Nanobody substitutions at a helical site on a Bacteroidota nucleotidyltransferase domain

A phenylalanine projects from a helix of the target, a nucleotidyltransferase domain-containing protein from Bacteroidota, and all three binding loops (CDRs) of the starting nanobody gather around it. Beside it lie a tyrosine, leucines and several acidic side chains. Every structure and every effect on binding described here is computed, not measured.

Target sequence: MIELKPYHKAIQEICKSQGVKRLELFGSYARNDFKKDSDMDFLVEFDLKQSGIFDRYLALLEALEKIFRKKVDLVEISSIKNPILLKSVSQDRKTVYEA

Starting nanobody: EVQLQASGGGLVQAGGSLRLSCAASGRTSDILNVAWFRQAPGKEREFVTAILWRGDITSYTDSVKGRFTISRDNAKNTVYLEMNSLKPEDTAVYYCATRVKFSGGKVSDLYAYDYWGQGTQVTVSS

Backbone model:
């Protein structure tokens, strides 16, 4: 199980600054079955009352890769169209940040 | 280092369509996003649209929403701009550009972009 507590302050700062409502870990890191070269999978929900979601997404992505020193796959919640993917994400999520 | 090759421009009548391509080569794994900018004669280069390299989020300037569509084919390292319902005011040289380093600039800020392709001319006759 990846330990998130050492990263809590940095995650809180970037999520607050980028208007994140919710950030969740999913996939192999949430299930604790990741391999050395596995990407970290995050699901993000942004506050849509604020503009600039494109740049906020990039800022969050860069920050997460810097924080964890790993390749990050950052999925924005409204982009999930595949019902099989949606079900999988729902089953294996671990909350990382909530506003 | 990233190299960009824009193509697909041409002459078209108002109401017509064109598809532009921006093929990327070099260190393409470093790309954060691709954008299209355009420059009409005597005007400043302006933002048209952008797409993330590894995501589905897009951005469009208001004047092209509903008429232009940006898409990506990562197997070919190529971004496309489908331009429909073209108007004479869309006449410009179109440039693709990439950011490979996030410096906090906006997607529409042309000075935030690290690599630029050569332009391709789009001319819309009335």
């Amino acid at each position: 199980m990846i330990e998130l507590k050492p990263y809590h302050k940095a995650i809180q700062e970037i999520c607050k600054s980028q208007g994140v409502k919710r950030l969740e870990l999913f996939g192999s890191y949430a299930r604790n079955d990741f391999k050395k070269d596995s990407d970290m999978d995050f699901l993000v929900e942004f506050d849509l009352k604020q503009s600039g979601i494109f740049d906020r997404y990039l800022a969050l992505l860069e920050a997460l890769e810097k924080i964890f020193r790993k390749k990050v796959d950052l999925v924005e919640i409204s982009s999930i169209k595949n019902p099989i993917l949606l079900k999988s994400v729902s089953q294996d999520r671990k909350t990382v940040y909530e506003a | 280092e990233v190299q960009l090759q824009a193509s697909g421009g041409g002459l078209v009548q108002a109401g017509g369509s064109l598809r532009l391509s921006c093929a990327a080569s070099g260190r393409t794994s470093d790309i954060l996003n691709v954008a299209w900018f355009r420059q009409a004669p005597g005007k400043e280069r302006e933002f048209v649209t952008a797409i993330l390299w590894r995501g589905d989020i897009t951005s469009y300037t208001d004047s092209v929403k509903g008429r232009f569509t940006i898409s990506r084919d990562n197997a070919k390292n190529t971004v496309y701009l489908e331009m429909n319902s073209l108007k004479p005011e869309d006449t410009a040289v179109y440039y693709c550009a990439t950011r490979v380093k996030f410096s906090g600039g906006k997607v529409s800020d042309l000075y935030a972009y690290d690599y630029w392709g050569q332009g391709t001319q789009v001319t819309v006759s009335s």

Residues are numbered sequentially along each chain, without an antibody scheme. The phenylalanine is target F54. Substitutions are always in the binder, and each candidate is made from and compared with the baseline, the best design up to that point.

1. T58→R alters a CDR2 residue that only grazes target F54. Recognition of the target is predicted to be intact, and the baseline stands. The arginine is just as marginal, although binder D56 now rests against target S79. The long, charged side chain apparently finds no partner.

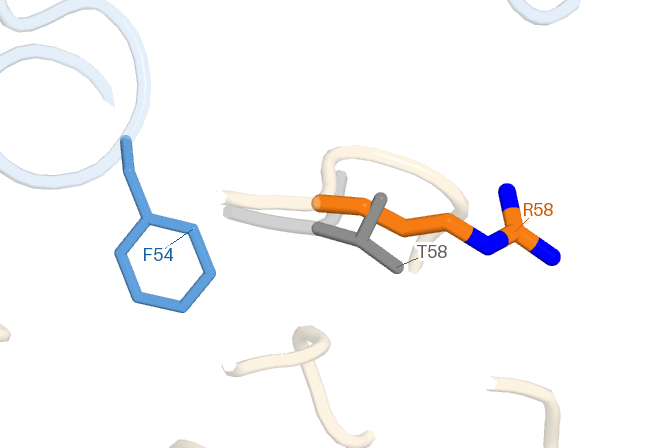
T58→R beside target F54, with the old side chain gray, the new one orange and target residues blue, as in all close-ups. These views use one predicted model apiece and draw its polar contacts as dashes; the discussion ignores those that don't recur across predictions.

2. R99→I removes a CDR3 salt bridge to target D55. The modelled grip neither tightens nor loosens, so the baseline is kept. The isoleucine skims target L58 and the pose shifts: binder R54 trades target E65 for D73, binder D30 pairs with target K71, and binder L32 meets target L61. The original bridge seems dispensable, perhaps because other contacts compensate.

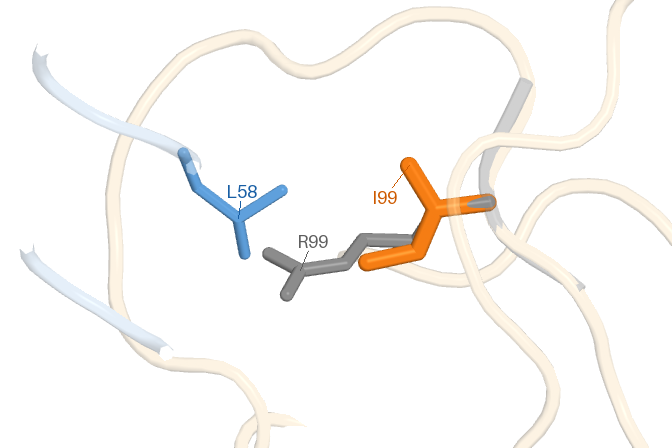
R99→I near target L58, with the old binder laid onto the new pose.

3. S29→I + R99→Y changes a CDR1 serine with no steady target contact and the arginine that pairs with target D55. Predicted binding falls steeply, and the pair is discarded. No reliable pose emerges, so contacts offer no explanation, and neither substitution can be blamed alone.

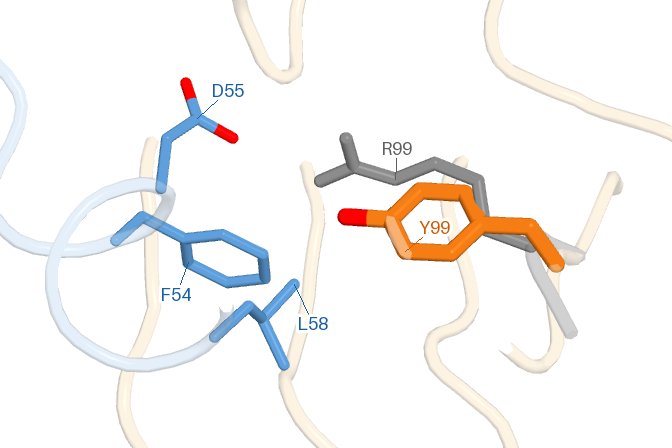
R99→Y with target F54, D55 and L58, the variant laid onto the earlier design's pose.

4. R99→Y + V107→L replaces the same arginine and a CDR3 valine that packs against target F54 and hydrogen-bonds through its backbone to target D55. The baseline is expected to remain the better binder. Again the nanobody cannot be placed with confidence. The tyrosine shared with candidate 3 is a suspect, but it is never tested alone.

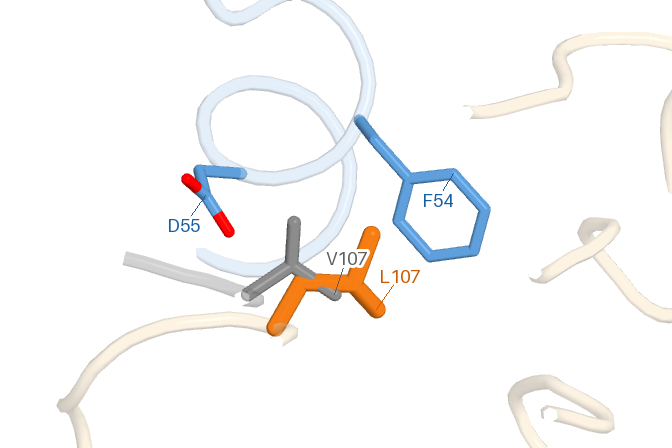
V107→L beside target F54 and D55.

5. S59→G strips the side chain from a CDR2 residue at the fringe of target F54. Predicted recognition is unchanged, as is the baseline. The glycine stays peripheral. Binder D56 gains a salt bridge to target K81, while those from binder R54 and R99 disappear, suggesting that these charge pairs can be exchanged at little cost.

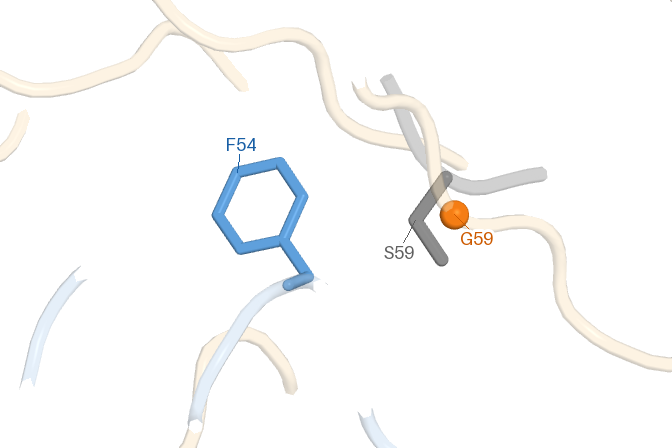
S59→G beside target F54.

6. L52→Y enlarges a CDR2 residue nestled against target F54, Y57 and L58. The computed grip loosens, and leucine stays. The tyrosine keeps those partners and reaches target L61, and binder L32 meets target L58, but the bridge from binder R54 to target E65 is lost. More contact need not mean a better fit: the larger, hydroxyl-bearing ring may suit this hydrophobic patch less well.

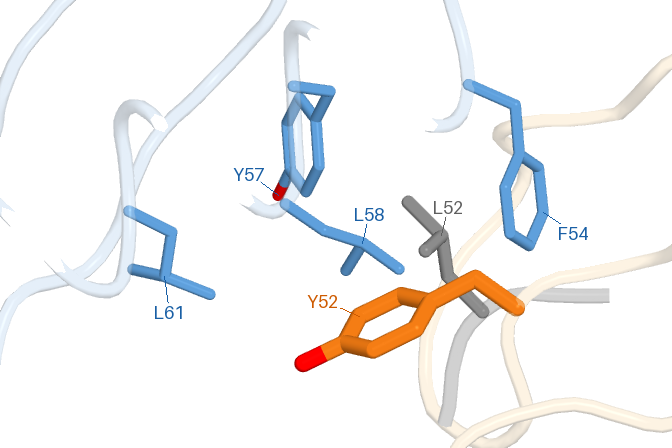
L52→Y among target F54, Y57, L58 and L61.

7. K106→E reverses the charge of a CDR3 residue that just brushes target D55. Predicted binding moves in neither direction, and the baseline holds. The glutamate remains at the margin, probably too loosely engaged for repulsion to matter. Elsewhere, binder R54 gains hydrogen bonds with target Y57 and the backbone of target V72, to no net benefit.

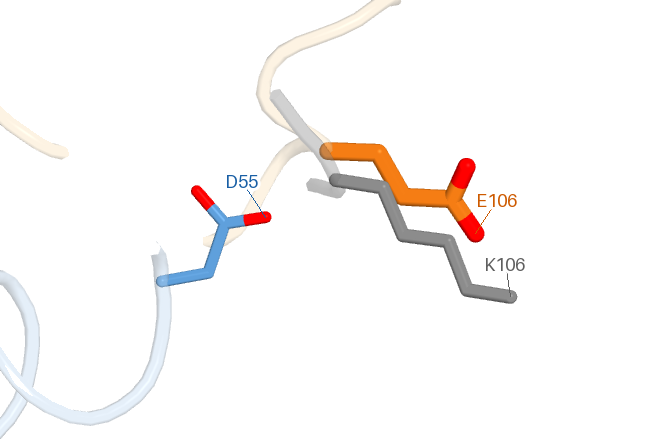
K106→E beside target D55.

8. L52→R puts a charge in place of the leucine lying on target F54, Y57 and L58. The baseline is predicted to be by far the better binder and is retained. The candidate has no dependable pose. Burying a guanidinium group among hydrophobic side chains is likely to be costly, and together with the tyrosine result this points to a preference for a compact, nonpolar residue.

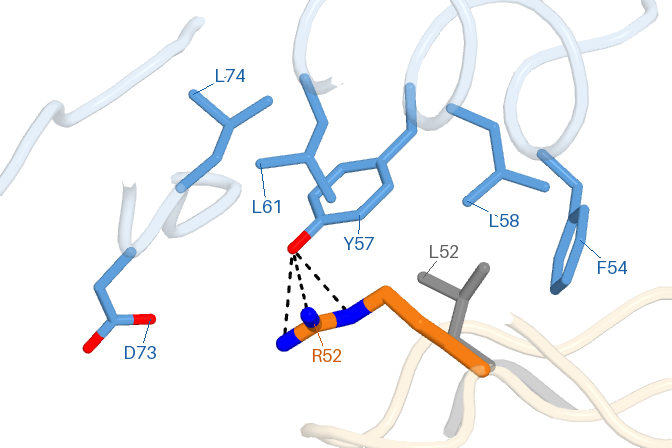
L52→R with target F54, Y57, L58, L61, D73 and L74.

9. V107→D introduces an acid where valine contacts target F54 and bonds through its backbone to target D55. Recognition is predicted to be poorer, and the substitution is dropped. The aspartate still touches F54, but the backbone bond is gone and its carboxylate lies close to that of D55. Repulsion is a plausible cause.

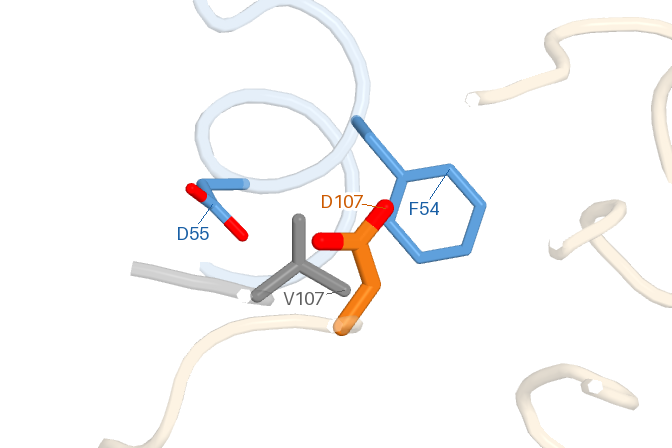
V107→D beside target F54 and D55.

10. I57→W enlarges a CDR2 residue that packs against target F54, Y57 and E76. The modelled hold on the target weakens, so isoleucine remains. The tryptophan abandons those partners for target L48 and I53. The indole is probably too large for the original niche, and its new contacts do not appear to repay the loss.

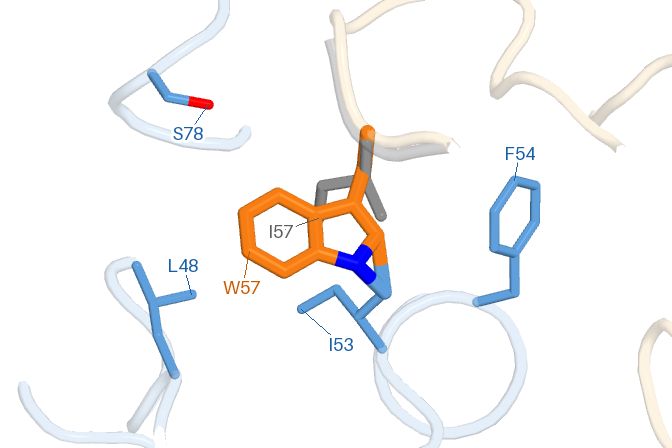
I57→W with target L48, I53, F54 and S78, the old binder laid onto the new pose.

11. R99→D turns the positive partner of target D55 negative. Predicted binding drops sharply, and the baseline is unchanged. No credible pose is found. Since isoleucine is tolerated here, the missing bridge is an insufficient explanation; placing an acid near D55 is the likelier problem.

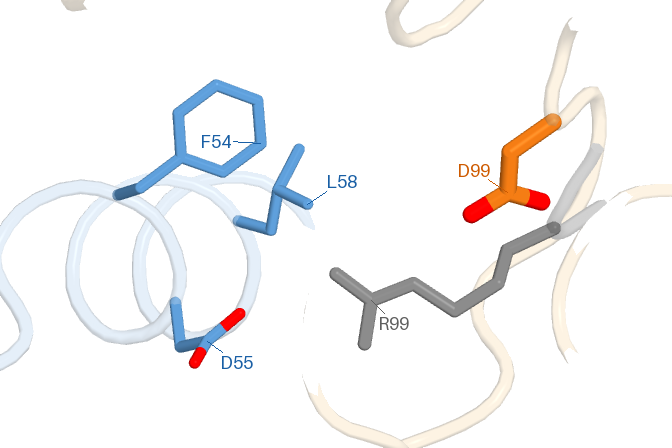
R99→D with target F54, D55 and L58.

12. N33→K + I57→V alters a CDR1 asparagine lying against target F54 and shortens the isoleucine on target F54, Y57 and E76. The baseline is expected to outperform this candidate by a wide margin and is kept. The pose is unresolved. A lysine crowding the aromatic ring could be responsible, as could reduced packing by valine, but the two are not separated.

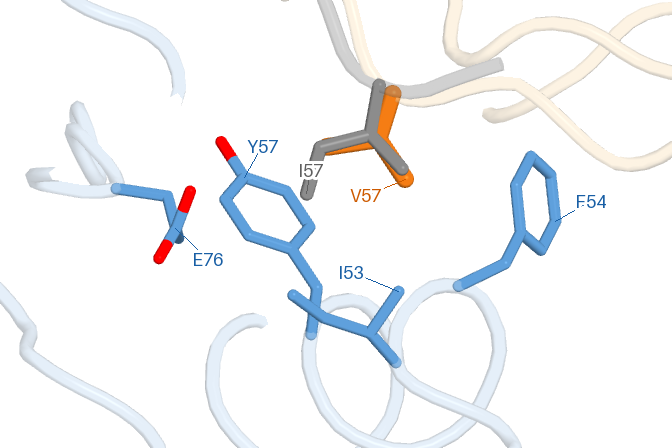
I57→V with target I53, F54, Y57 and E76.

13. T58→L returns to the CDR2 threonine at the edge of target F54. Predicted recognition is poorer, and threonine is retained. The leucine makes the same glancing contact. Given that arginine is tolerated here, size alone is an unlikely cause, and the contacts do not explain the decline.

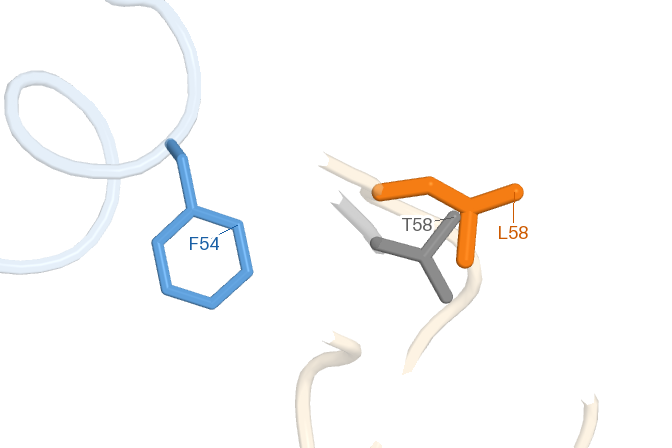
T58→L beside target F54.

14. I51→V + F102→L shortens a CDR2 residue that scarcely meets target F54 and replaces a CDR3 ring resting on target L58, A59 and E62. The computed grip tightens, and this candidate becomes the baseline. V51 remains marginal, while L102 lies on target L61 and E62, and binder K106 settles against target D55. Binder L52 loses target L58, and binder R54 leaves both its bridge to target E65 and the like charge of target K71. A smaller residue at 102 may seat the loop better, though the credit cannot be divided between the substitutions.

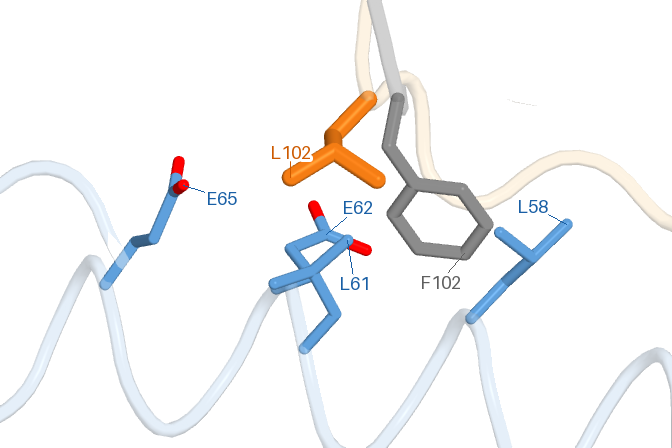
F102→L with target L58, L61, E62 and E65, the old binder laid onto the new pose.

15. L102→S makes the new CDR3 leucine, which contacts target L61 and E62, small and polar. Predicted binding moves upward, and the serine is carried forward. It preserves both contacts and adds a hydrogen bond to target E65, while binder L32 gains packing on target L61 and binder V107 loses some on target D55. A hydroxyl probably suits this acidic stretch of helix better than a hydrocarbon does.

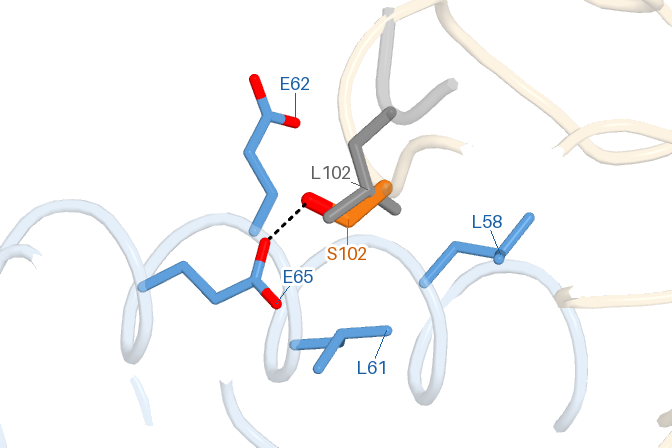
L102→S with target L58, L61, E62 and E65.

16. L32→G removes a CDR1 side chain that now packs against target L58 and L61. The baseline is predicted to bind far better and stays in place. The glycine makes no lasting contact, and binder S102 loses its packing on target E62. The leucine likely covers a valuable hydrophobic surface, and glycine may also make the loop more mobile.

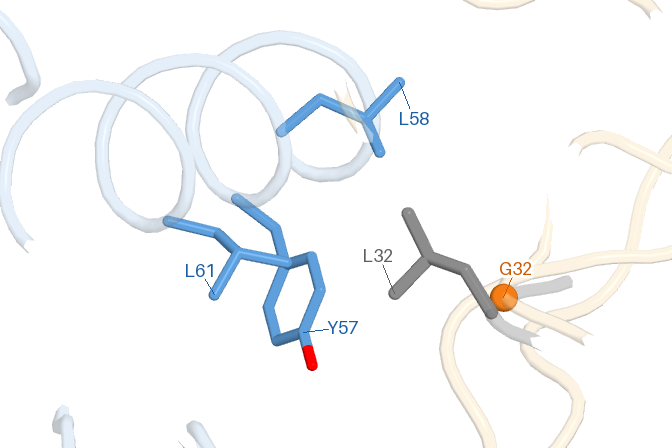
L32→G with target Y57, L58 and L61.

17. D56→V replaces a CDR2 aspartate that, in the current baseline, touches target S79 and forms a salt bridge with target K81. Recognition is predicted to be better, and valine joins the baseline. It keeps the S79 contact without the bridge. An exposed ion pair may be worth less than the cost of stripping water from a carboxylate, a cost that valine avoids.

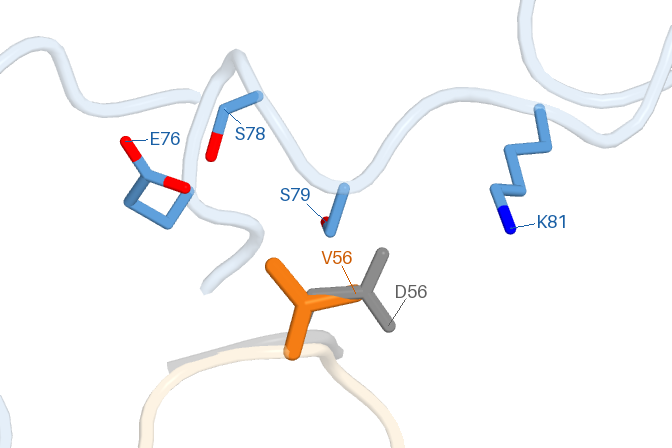
D56→V with target E76, S78, S79 and K81.

18. G105→M + V107→N changes a CDR3 glycine that grazes target L58 and the valine engaging target F54 and D55. The modelled grip loosens greatly, and neither substitution is kept. The methionine only brushes D55, whereas the asparagine retains the valine's contacts and adds packing and a hydrogen bond to D55. These contacts do not account for the fall. Loss of glycine's backbone freedom or a polar group beside F54 could each contribute.

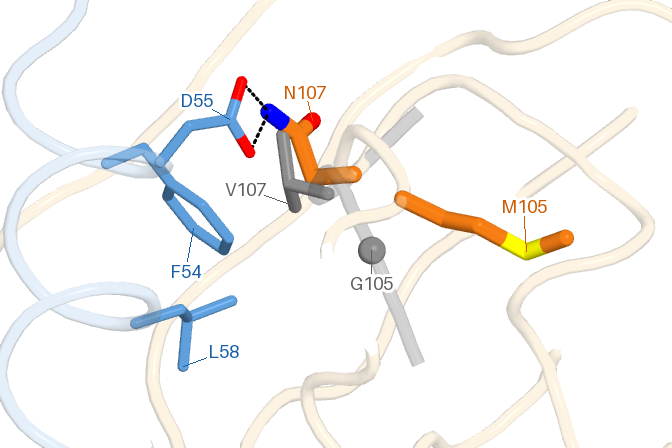
G105→M + V107→N with target F54, D55 and L58.

19. K106→Y exchanges the CDR3 lysine now lying against target D55 for an aromatic residue. Predicted binding shows no clear change, so lysine stays. The tyrosine rests on D55 in the same way. Together with the earlier glutamate result, this suggests that side-chain identity matters little here.

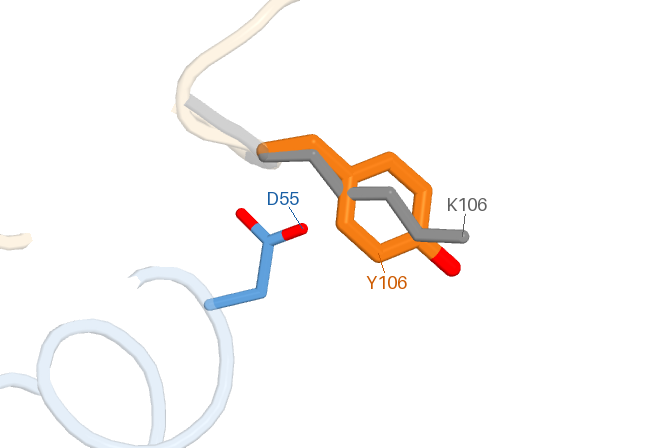
K106→Y beside target D55.

The best design overall is candidate 17, which differs from the start by I51→V + D56→V + F102→S. It is predicted to bind far better than the starting nanobody, and its interface is modelled with confidence.

Final nanobody: EVQLQASGGGLVQAGGSLRLSCAASGRTSDILNVAWFRQAPGKEREFVTAVLWRGVITSYTDSVKGRFTISRDNAKNTVYLEMNSLKPEDTAVYYCATRVKSSGGKVSDLYAYDYWGQGTQVTVSS

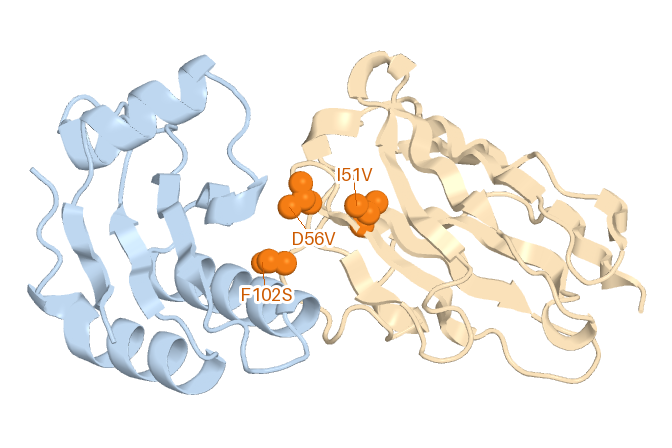
The whole final complex, with the target pale blue, the binder pale orange and side chains that differ from the start as orange spheres.

The predictions favor a close, largely nonpolar fit around target F54 and its neighbors Y57, L58 and L61. Binder L52 and I57 supply mid-sized aliphatic side chains against F54 and Y57, L32 covers L58 and L61, and V107 lies on F54 while its backbone bonds to target D55. Binder N33, A50 and S59 complete the enclosure of F54, although their individual requirements are less well established. Toward the edges, the predictions favor a small hydrogen-bonding residue at binder 102, facing target E62 and E65, and valine over aspartate at binder 56, beside target S79. Binder 106 is permissive, and none of the starting salt bridges persists in the final model.

The changes to avoid, on these predictions, are tyrosine or arginine at binder 52, tryptophan at 57, glycine at 32, leucine at 58, and aspartate at 99 or 107, close to target D55. Above all, the models favor side chains that match the size and polarity of the surface they face over those that merely add contacts.